# Side-chain requirements of a minibinder against a hemerythrin-like protein

The starting design is a helical minibinder of 76 residues that lies against the helices of a hemerythrin-like domain-containing protein from Myxococcia. All structures and outcomes described here are model predictions, and none has been tested by experiment.

Target sequence: MAHSLQRIRVEDDEREEQMSDEPLMPSEVRRKVLSQHREIEQMLSELEAGVAHLGDGSVDAGQVKRAAYALRGILELHMNFEETHMVPAINDADGFGPERVRHLHSEHADQRRELDRLVDQIREASSADDLKGSVTKLAAMLRKDIEEEERDYVNEKLLRDHIMPSDTFGG

Starting binder: MKKLREFKTELLKIAKKADSKNLLKYFYRRFQRFSKDSSDKEKDTFEKIFKIIKRVIKFGNKKKAAKIIAKFLEEW

Predicted complex (target, then binder):
């Protein structure tokens, strides 16, 4: 009896903590998403440098492939973060929020499909040229997706705190 | 390599028990321990693995990050 109740409370506490105990202000969501984007861009640059060095013996194909697998995992966490925290903030930002949310979910579905396809191509690549080509396509896709997302969703006009100090505007 | 497999096995144990508030600290302890008596090539490999783990932990809640880390370690 006691062990079962403890397990139930631990799971309930975790879900409650994720849903209620750590609400993020829109401005904090924006900052965290931007920070994640910069880390992803750094990983893309490292991956591109890796394929550029395949011919000089300092990097092997396995290292490049494993870095791409790590990037896929990080992108899944990134999309989950946005779906958990950015989607509610976008939904509530203005009257177009629900339409933006539907577009974001559609874009994430497309991104997951393309990511899986390109990482599978990287896994199956049998030559350095094929690997370089697949990495180049992956990096281009992700940089474009990041740029568009920052333009359309992750900006100060849409992700801003609506609470204004009354003293600042009381006059 | 036998040391890499042992390292991965120890890290997988940490990831699968991942309800710890000190998740990164436990990974770091294993990285330090295995690197201490390893060749330069082994140390470089452990460092690459640990750097990825650090990145993953920054992106999500600890349970989701641990699942991604476990999958990554199995694929390495």
């Amino acid at each position: 009896m006691a062990h079962s109740l403890q397990r139930i409370r631990v799971e309930d506490d975790e879900r409650e903590e994720q849903m209620s105990d750590e609400p993020l202000m829109p401005s904090e969501v924006r900052r965290k998403v931007l920070s994640q984007h910069r880390e992803i861009e750094q990983m893309l640059s490292e991956l591109e440098a890796g394929v550029a060095h395949l011919g000089d013996g300092s990097v092997d194909a396995g290292q490049v492939k494993r870095a791409a697998y790590a990037l896929r995992g990080i992108l899944e966490l990134h999309m989950n973060f946005e779906e958990t925290h950015m989607v509610p903030a976008i939904n509530d930002a203005d009257g177009f929020g629900p339409e933006r949310v539907r577009h974001l979910h559609s874009e994430h579905a497309d991104q997951r499909r393309e990511l899986d396809r390109l990482v599978d191509q990287i896994r199956e690549a049998s030559s350095a040229d094929d690997l370089k080509g697949s990495v180049t396509k992956l990096a281009a896709m992700l940089r474009k997706d990041i740029e568009e997302e920052e333009r359309d969703y992750v900006n100060e006009k849409l992700l801003r705190d609506h609470i204004m100090p009354s003293d600042t505007f009381g006059g | 390599m036998k040391k890499l497999r042992e390292f991965k096995t120890e890290l997988l144990k940490i990831a699968k028990k991942a309800d710890s508030k000190n998740l990164l600290k436990y990974f770091y302890r294993r990285f330090q321990r295995f690197s201490k008596d390893s060749s330069d090539k082994e140390k470089d490999t452990f460092e690459k693995i640990f750097k990825i783990i650090k990145r993953v932990i920054k992106f999500g809640n600890k349970k989701k990050a641990a699942k991604i880390i476990a999958k990554f370690l199995e694929e390495w």

From the binder's helix 3, Ile52 and Val56 rest against target Ala70 and Ile74, while Arg55 meets target Met43 and forms salt bridges with Glu39 and Glu46. Phe59, in the following loop, occupies a pocket lined by target Gln36, Glu39, Ile40, Ile74, Leu77 and His78. From helix 4, Ile68 covers target Gly73 and Leu77, Phe72 meets Ala70, and Glu75 touches Tyr69 and pairs with Arg72. Binder Lys71 lies near that same arginine, and the terminal Trp76 leans on target Arg66.

Each round mutates the reference, the best design so far, and is compared with it.

## The loop and helix 4

Round 1 combines Phe59→Met and Glu75→Pro, and the model reports greatly impaired binding. Methionine stays in the pocket but loses target Glu39 and Ile40. Proline keeps target Tyr69, gives up the salt bridge to Arg72 and may strain the end of helix 4. Either mutation could be responsible, and neither is kept.

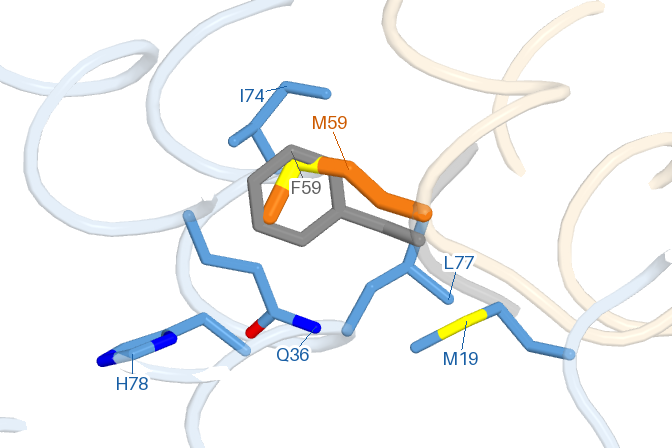
Phe59→Met beside target Gln36, Ile74, Leu77 and His78, with the old binder overlaid on the new pose, the old side chain gray, the new one orange and target residues blue. Each close-up shows one of several predicted models, with close polar atoms joined by dashes; a bond that most other predictions lack is treated as absent in the text.

In round 2, Glu75→Phe improves predicted affinity. Where glutamate touched target Tyr69 and paired with Arg72, the ring lies against Arg66, Tyr69 and Arg123. Aromatic faces suit both tyrosine and the flat ends of arginines, which plausibly outweighs the lost salt bridge. Binder Lys71 also no longer crowds target Arg72, and binder Lys25 reaches target Val10. This design becomes the reference.

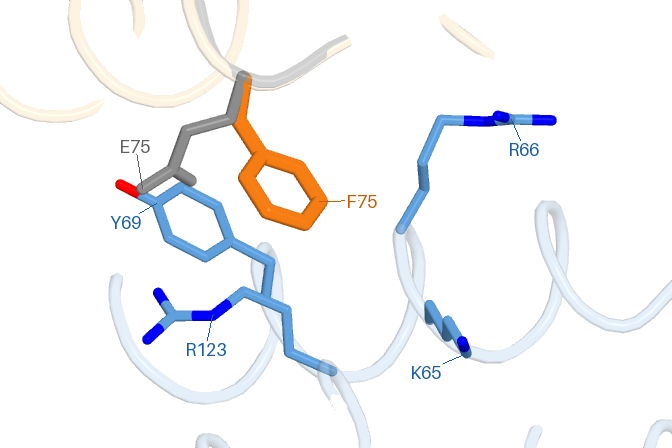
Glu75→Phe with target Arg66, Tyr69 and Arg123, the old binder overlaid on the new pose.

Round 3, Phe59→Tyr with Ala65→Pro, strongly destabilizes the modelled complex. The model cannot place the binder with confidence, so no new contacts can be described. Tyrosine adds a hydroxyl to the pocket-filling ring, and proline could distort helix 4 where alanine grazed target Leu77, but their effects cannot be separated here.

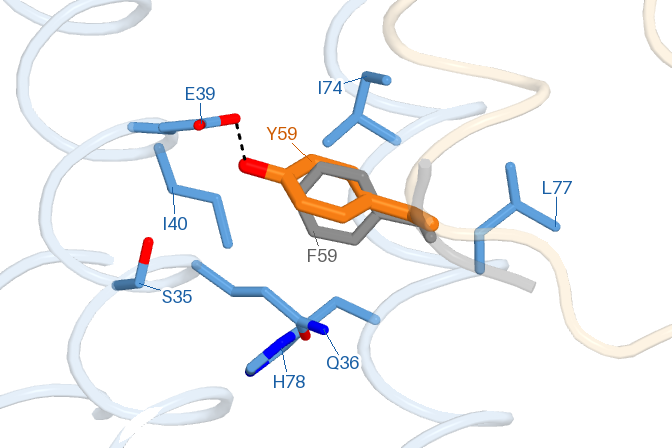
Phe59→Tyr with target Gln36, Glu39, Ile40, Ile74, Leu77 and His78.

When Lys71→Arg is made in round 4, predicted binding stays about level. The lysine, on helix 4, only brushes target Tyr69, whereas arginine forms a salt bridge with target Glu76. Exposed ion pairs compete with water, which may be why this one brings no clear gain. Lysine is retained.

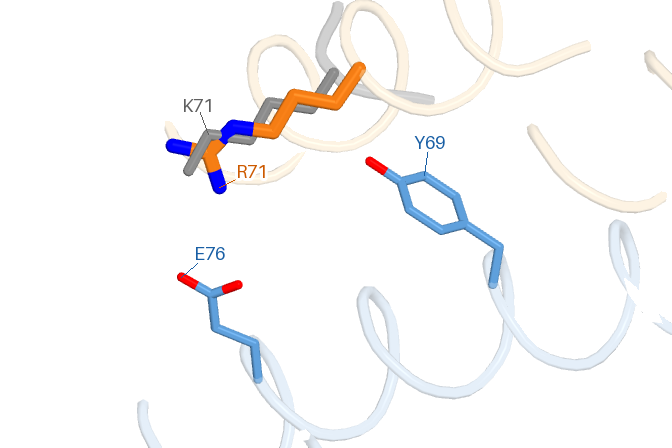
Lys71→Arg with target Tyr69 and Glu76.

## Helix 3 and the adjoining loop

According to the model, Lys48→Glu with Arg55→Gln probably enhances recognition of the target in round 5. On helix 3, a lysine that scarcely reached target Gln63 becomes a glutamate paired with target Arg66. Glutamine keeps the contact with target Met43 but drops the salt bridges to Glu39 and Glu46. Elsewhere, binder Leu24, Lys25 and Phe59 lose target Asp13, Val10 and His78, respectively. The new charge pair is a plausible source of the gain, although neither mutation is tested alone. Both enter the reference.

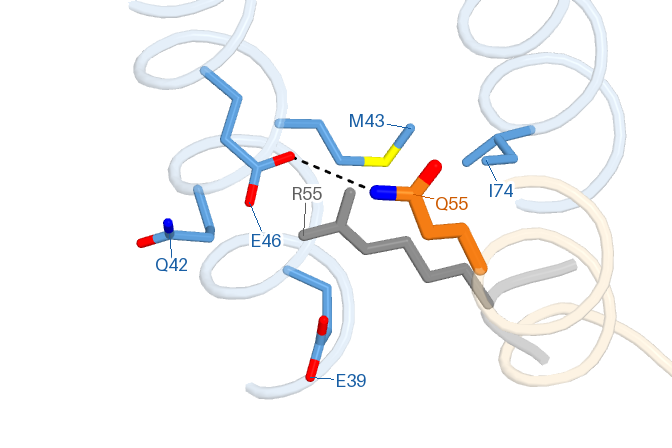
Arg55→Gln with target Glu39, Met43 and Glu46.

For round 6, Phe59→Ile with Gly60→Ala, the model gives much poorer binding. Isoleucine holds target Gln36, Ile74 and Leu77 but not Glu39 or Ile40. Alanine presses on target Leu77, which the loop glycine only skimmed. The binder shifts, and its Ile68 leaves target Gly73. Both an underfilled pocket and a crowded loop could contribute, and the pair is discarded.

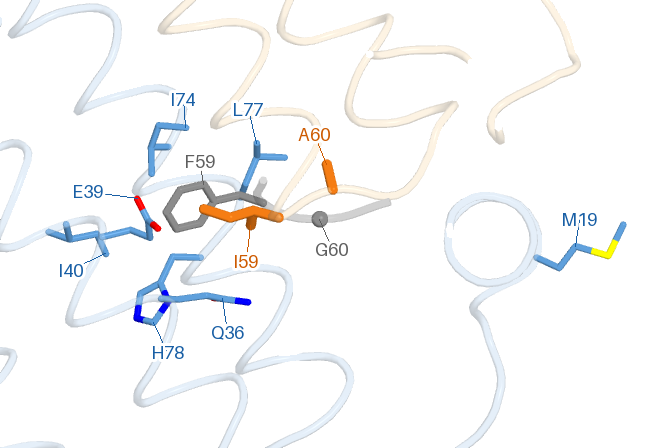
Phe59→Ile and Gly60→Ala with target Glu39, Ile40, Ile74 and Leu77.

Round 7 makes Phe59→Ile alone, which sharply weakens predicted affinity. The contacts with target Glu39 and Ile40 again disappear, showing that this mutation suffices for a large loss. Hydrophobicity is apparently not enough: the short, branched side chain seems unable to span the pocket. The reference is unchanged.

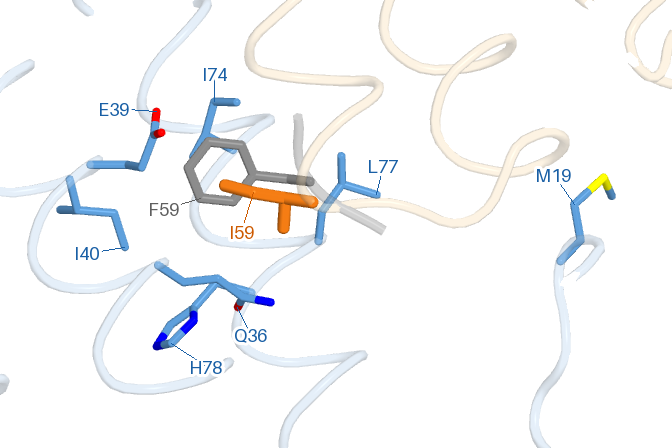
Phe59→Ile with target Gln36, Glu39, Ile40, Ile74 and Leu77.

In round 8, Asp44→Gln with Phe59→Ile leaves the computed complex far less stable. Position 44, on helix 3, has no lasting contact with the target in either form, and isoleucine again misses target Glu39 and Ile40. New contacts from binder Leu24 to target Asp13 and from binder Phe75 to target Lys65 do not compensate, and neither mutation is adopted.

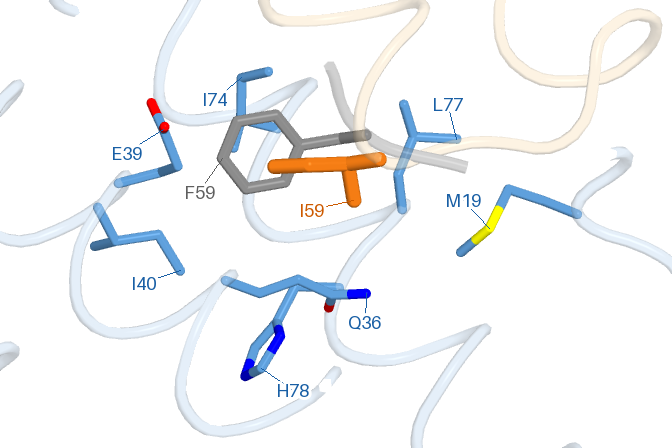
Phe59→Ile with target Glu39, Ile40, Ile74 and Leu77.

With Phe59→Tyr alone in round 9, predicted binding falls steeply. Tyrosine keeps target Gln36, Ile74 and Leu77 and forms a hydrogen bond with Glu39, but no longer lies against Ile40. The pose moves, and binder Gln55 loses target Met43. Accommodating the hydroxyl appears to cost more in fit than the hydrogen bond returns, so phenylalanine stays.

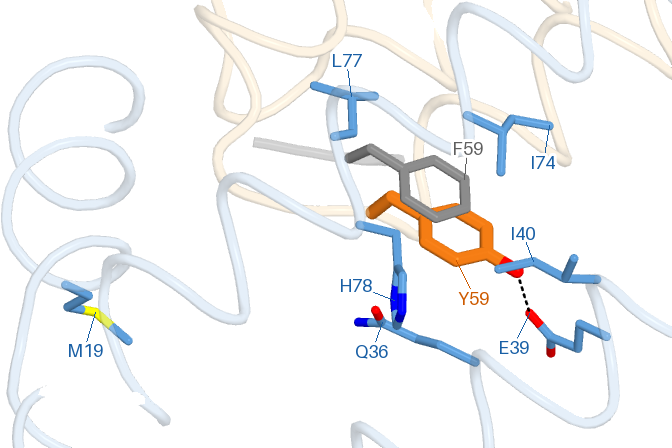
Phe59→Tyr with target Gln36, Glu39, Ile40, Ile74 and Leu77.

## Helix 4 and the periphery

Lys21→Glu with Phe72→Tyr, in round 10, probably leaves recognition intact according to the model. Loop position 21 has no stable contact before or after. On helix 4, tyrosine covers target Ala70 as phenylalanine did, suggesting that this site has room for a hydroxyl. Binder Phe59 regains target His78, but the variant does not displace the reference.

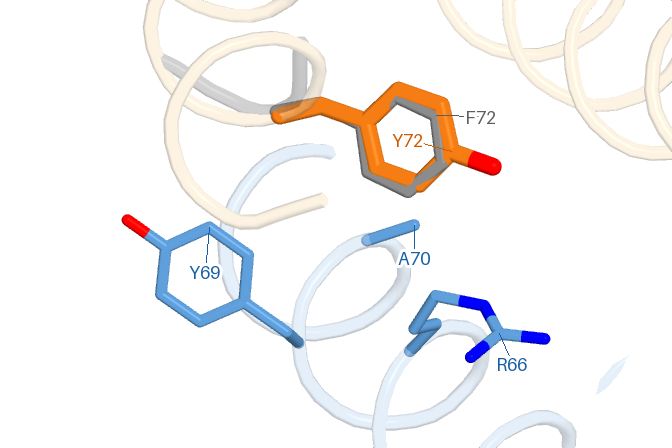
Phe72→Tyr with target Arg66, Tyr69 and Ala70, the old binder overlaid on the new pose.

The prediction for round 11, Lys21→Tyr with Gly60→Ser, is severely impaired binding. Tyrosine makes a glancing contact with target Gln18, while serine bears on target Leu77. The pose shifts, with binder Phe59 gaining target His78 and binder Phe72 gaining target Tyr69. The resemblance to round 6 suggests that a side chain at position 60 pushes the binder out of place, although no round isolates this. Both mutations are dropped.

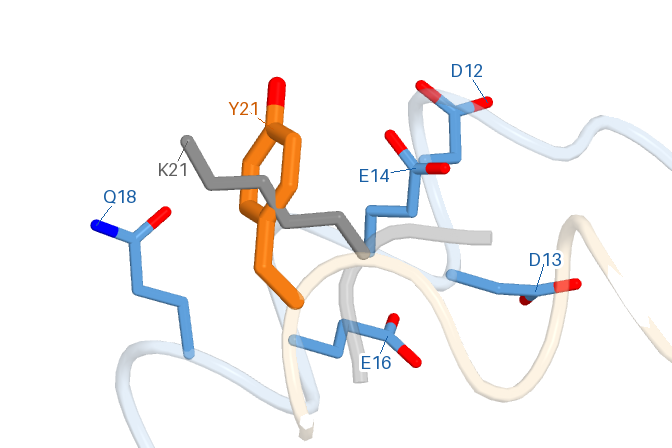
Lys21→Tyr with target Asp13, Glu14, Glu16 and Gln18.

Round 12 pairs Phe59→Ile with Trp76→Met and lowers predicted affinity. Isoleucine gains target His78 but still lacks Glu39 and Ile40, and the terminal methionine meets target Arg66 as tryptophan did. The loss is smaller than with isoleucine alone, for reasons the contacts leave unclear. The reference stands.

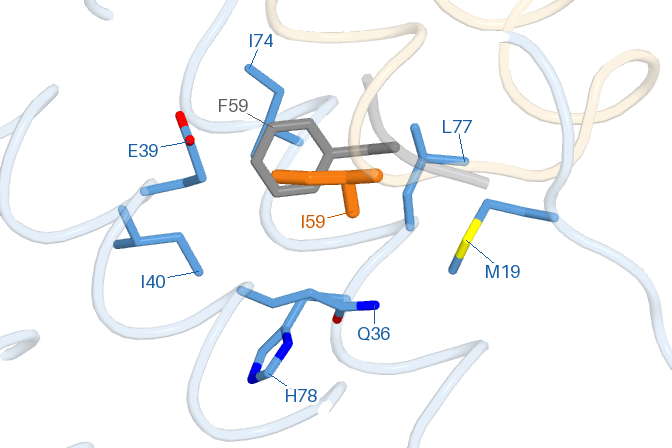
Phe59→Ile with target Ile40, Ile74, Leu77 and His78.

In round 13, Leu24→Val with Tyr28→Ile destabilizes the predicted complex and is not kept. Neither helix 2 position holds a steady contact with the target before or after, so the interface offers no explanation. Valine and isoleucine branch close to the backbone and may suit the helix less well.

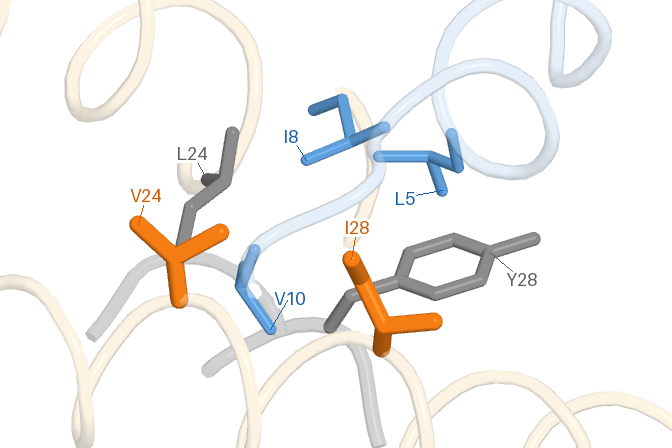
Leu24→Val and Tyr28→Ile with target Leu5, Ile8 and Val10.

When round 14 introduces Lys71→Val, modelled binding goes down. Valine sits more closely against target Tyr69 than lysine did, so the contacts do not account for the loss. Since arginine was tolerated, a longer, helix-favoring side chain may be preferable at this point on helix 4. Lysine remains.

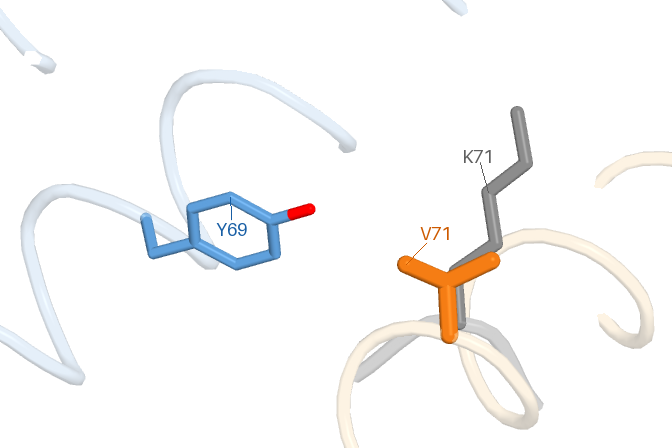
Lys71→Val with target Tyr69.

## Around the turn between helices 3 and 4

By the model's estimate, Val56→Ala with Asn61→Pro probably preserves recognition in round 15. On helix 3, valine's firm contact with target Ile74 becomes a light touch on Ile74 and Leu77. In the loop, proline skims target Ser20 and Asp21 instead of Met19 and Asp21, while binder Phe59 recovers target His78. Both positions seem tolerant, unless their effects cancel, and the reference is retained.

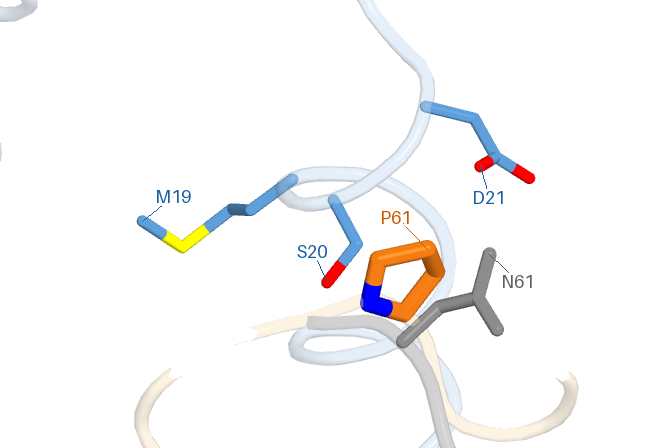
Asn61→Pro with target Met19, Ser20 and Asp21.

For Phe59→Ile with Lys71→Glu in round 16, the model reports impaired binding. Isoleucine again exchanges target Glu39 and Ile40 for His78, and glutamate, like lysine, only grazes target Tyr69. The binder shifts, bringing its Val56 onto target Leu77. The penalty is milder than for isoleucine alone, so a positive charge at 71 does not appear essential. Neither mutation is carried forward.

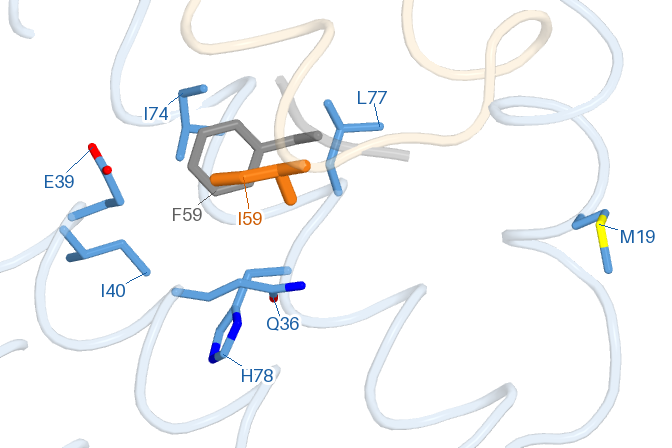
Phe59→Ile with target Gln36, Ile74, Leu77 and His78.

Round 17, Phe59→Met with Lys62→Pro, leaves predicted affinity about as it is. Methionine loses target Glu39 and gains His78 but, unlike in round 1, also reaches Ile40. Proline sits at the start of helix 4, where it is usually well accommodated, and meets target Gln18, whereas lysine had no steady partner. A long, flexible side chain may thus substitute for the ring, though proline could be offsetting a loss. The reference is kept.

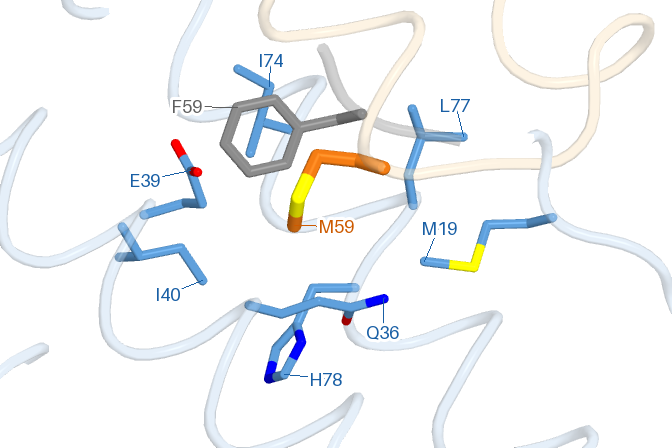
Phe59→Met with target Gln36, Ile40, Ile74, Leu77 and His78.

## What the target asks of a binder

The best design is that of round 5, carrying Lys48→Glu, Arg55→Gln and Glu75→Phe. It is predicted to bind better than the starting design, and its interface is modelled with confidence.

Final binder: MKKLREFKTELLKIAKKADSKNLLKYFYRRFQRFSKDSSDKEKDTFEEIFKIIKQVIKFGNKKKAAKIIAKFLEFW

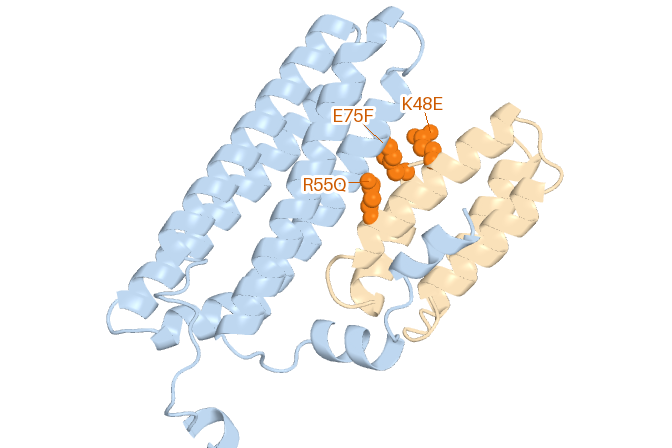
The final complex, with the target pale blue, the binder pale orange and side chains that differ from the start as orange spheres.

The predictions favor phenylalanine at binder position 59, spanning the pocket from target Ile74 and Leu77 to Ile40. Every posed replacement that loses Ile40 fares worse, and only methionine, alongside Pro62, holds level. Around this anchor, binder Ile52, Val56, Ile68 and an aromatic residue at 72 cover the nonpolar strip of target Ala70, Gly73, Ile74 and Leu77. At 75, phenylalanine is preferred to glutamate against target Arg66, Tyr69 and Arg123, with binder Trp76 also resting on Arg66.

Along helix 3, the model favors Glu48, opposite target Arg66, together with neutral Gln55 against target Met43. In the final design, binder Lys51 and Lys58 pair with target Glu46 and Glu39, the acids that Arg55 originally engaged.

The predictions argue against isoleucine or tyrosine at 59, valine at 71, and valine and isoleucine together at 24 and 28. Less certainly, because these mutations never appear alone, they caution against replacing Gly60 or placing proline at 65 or 75.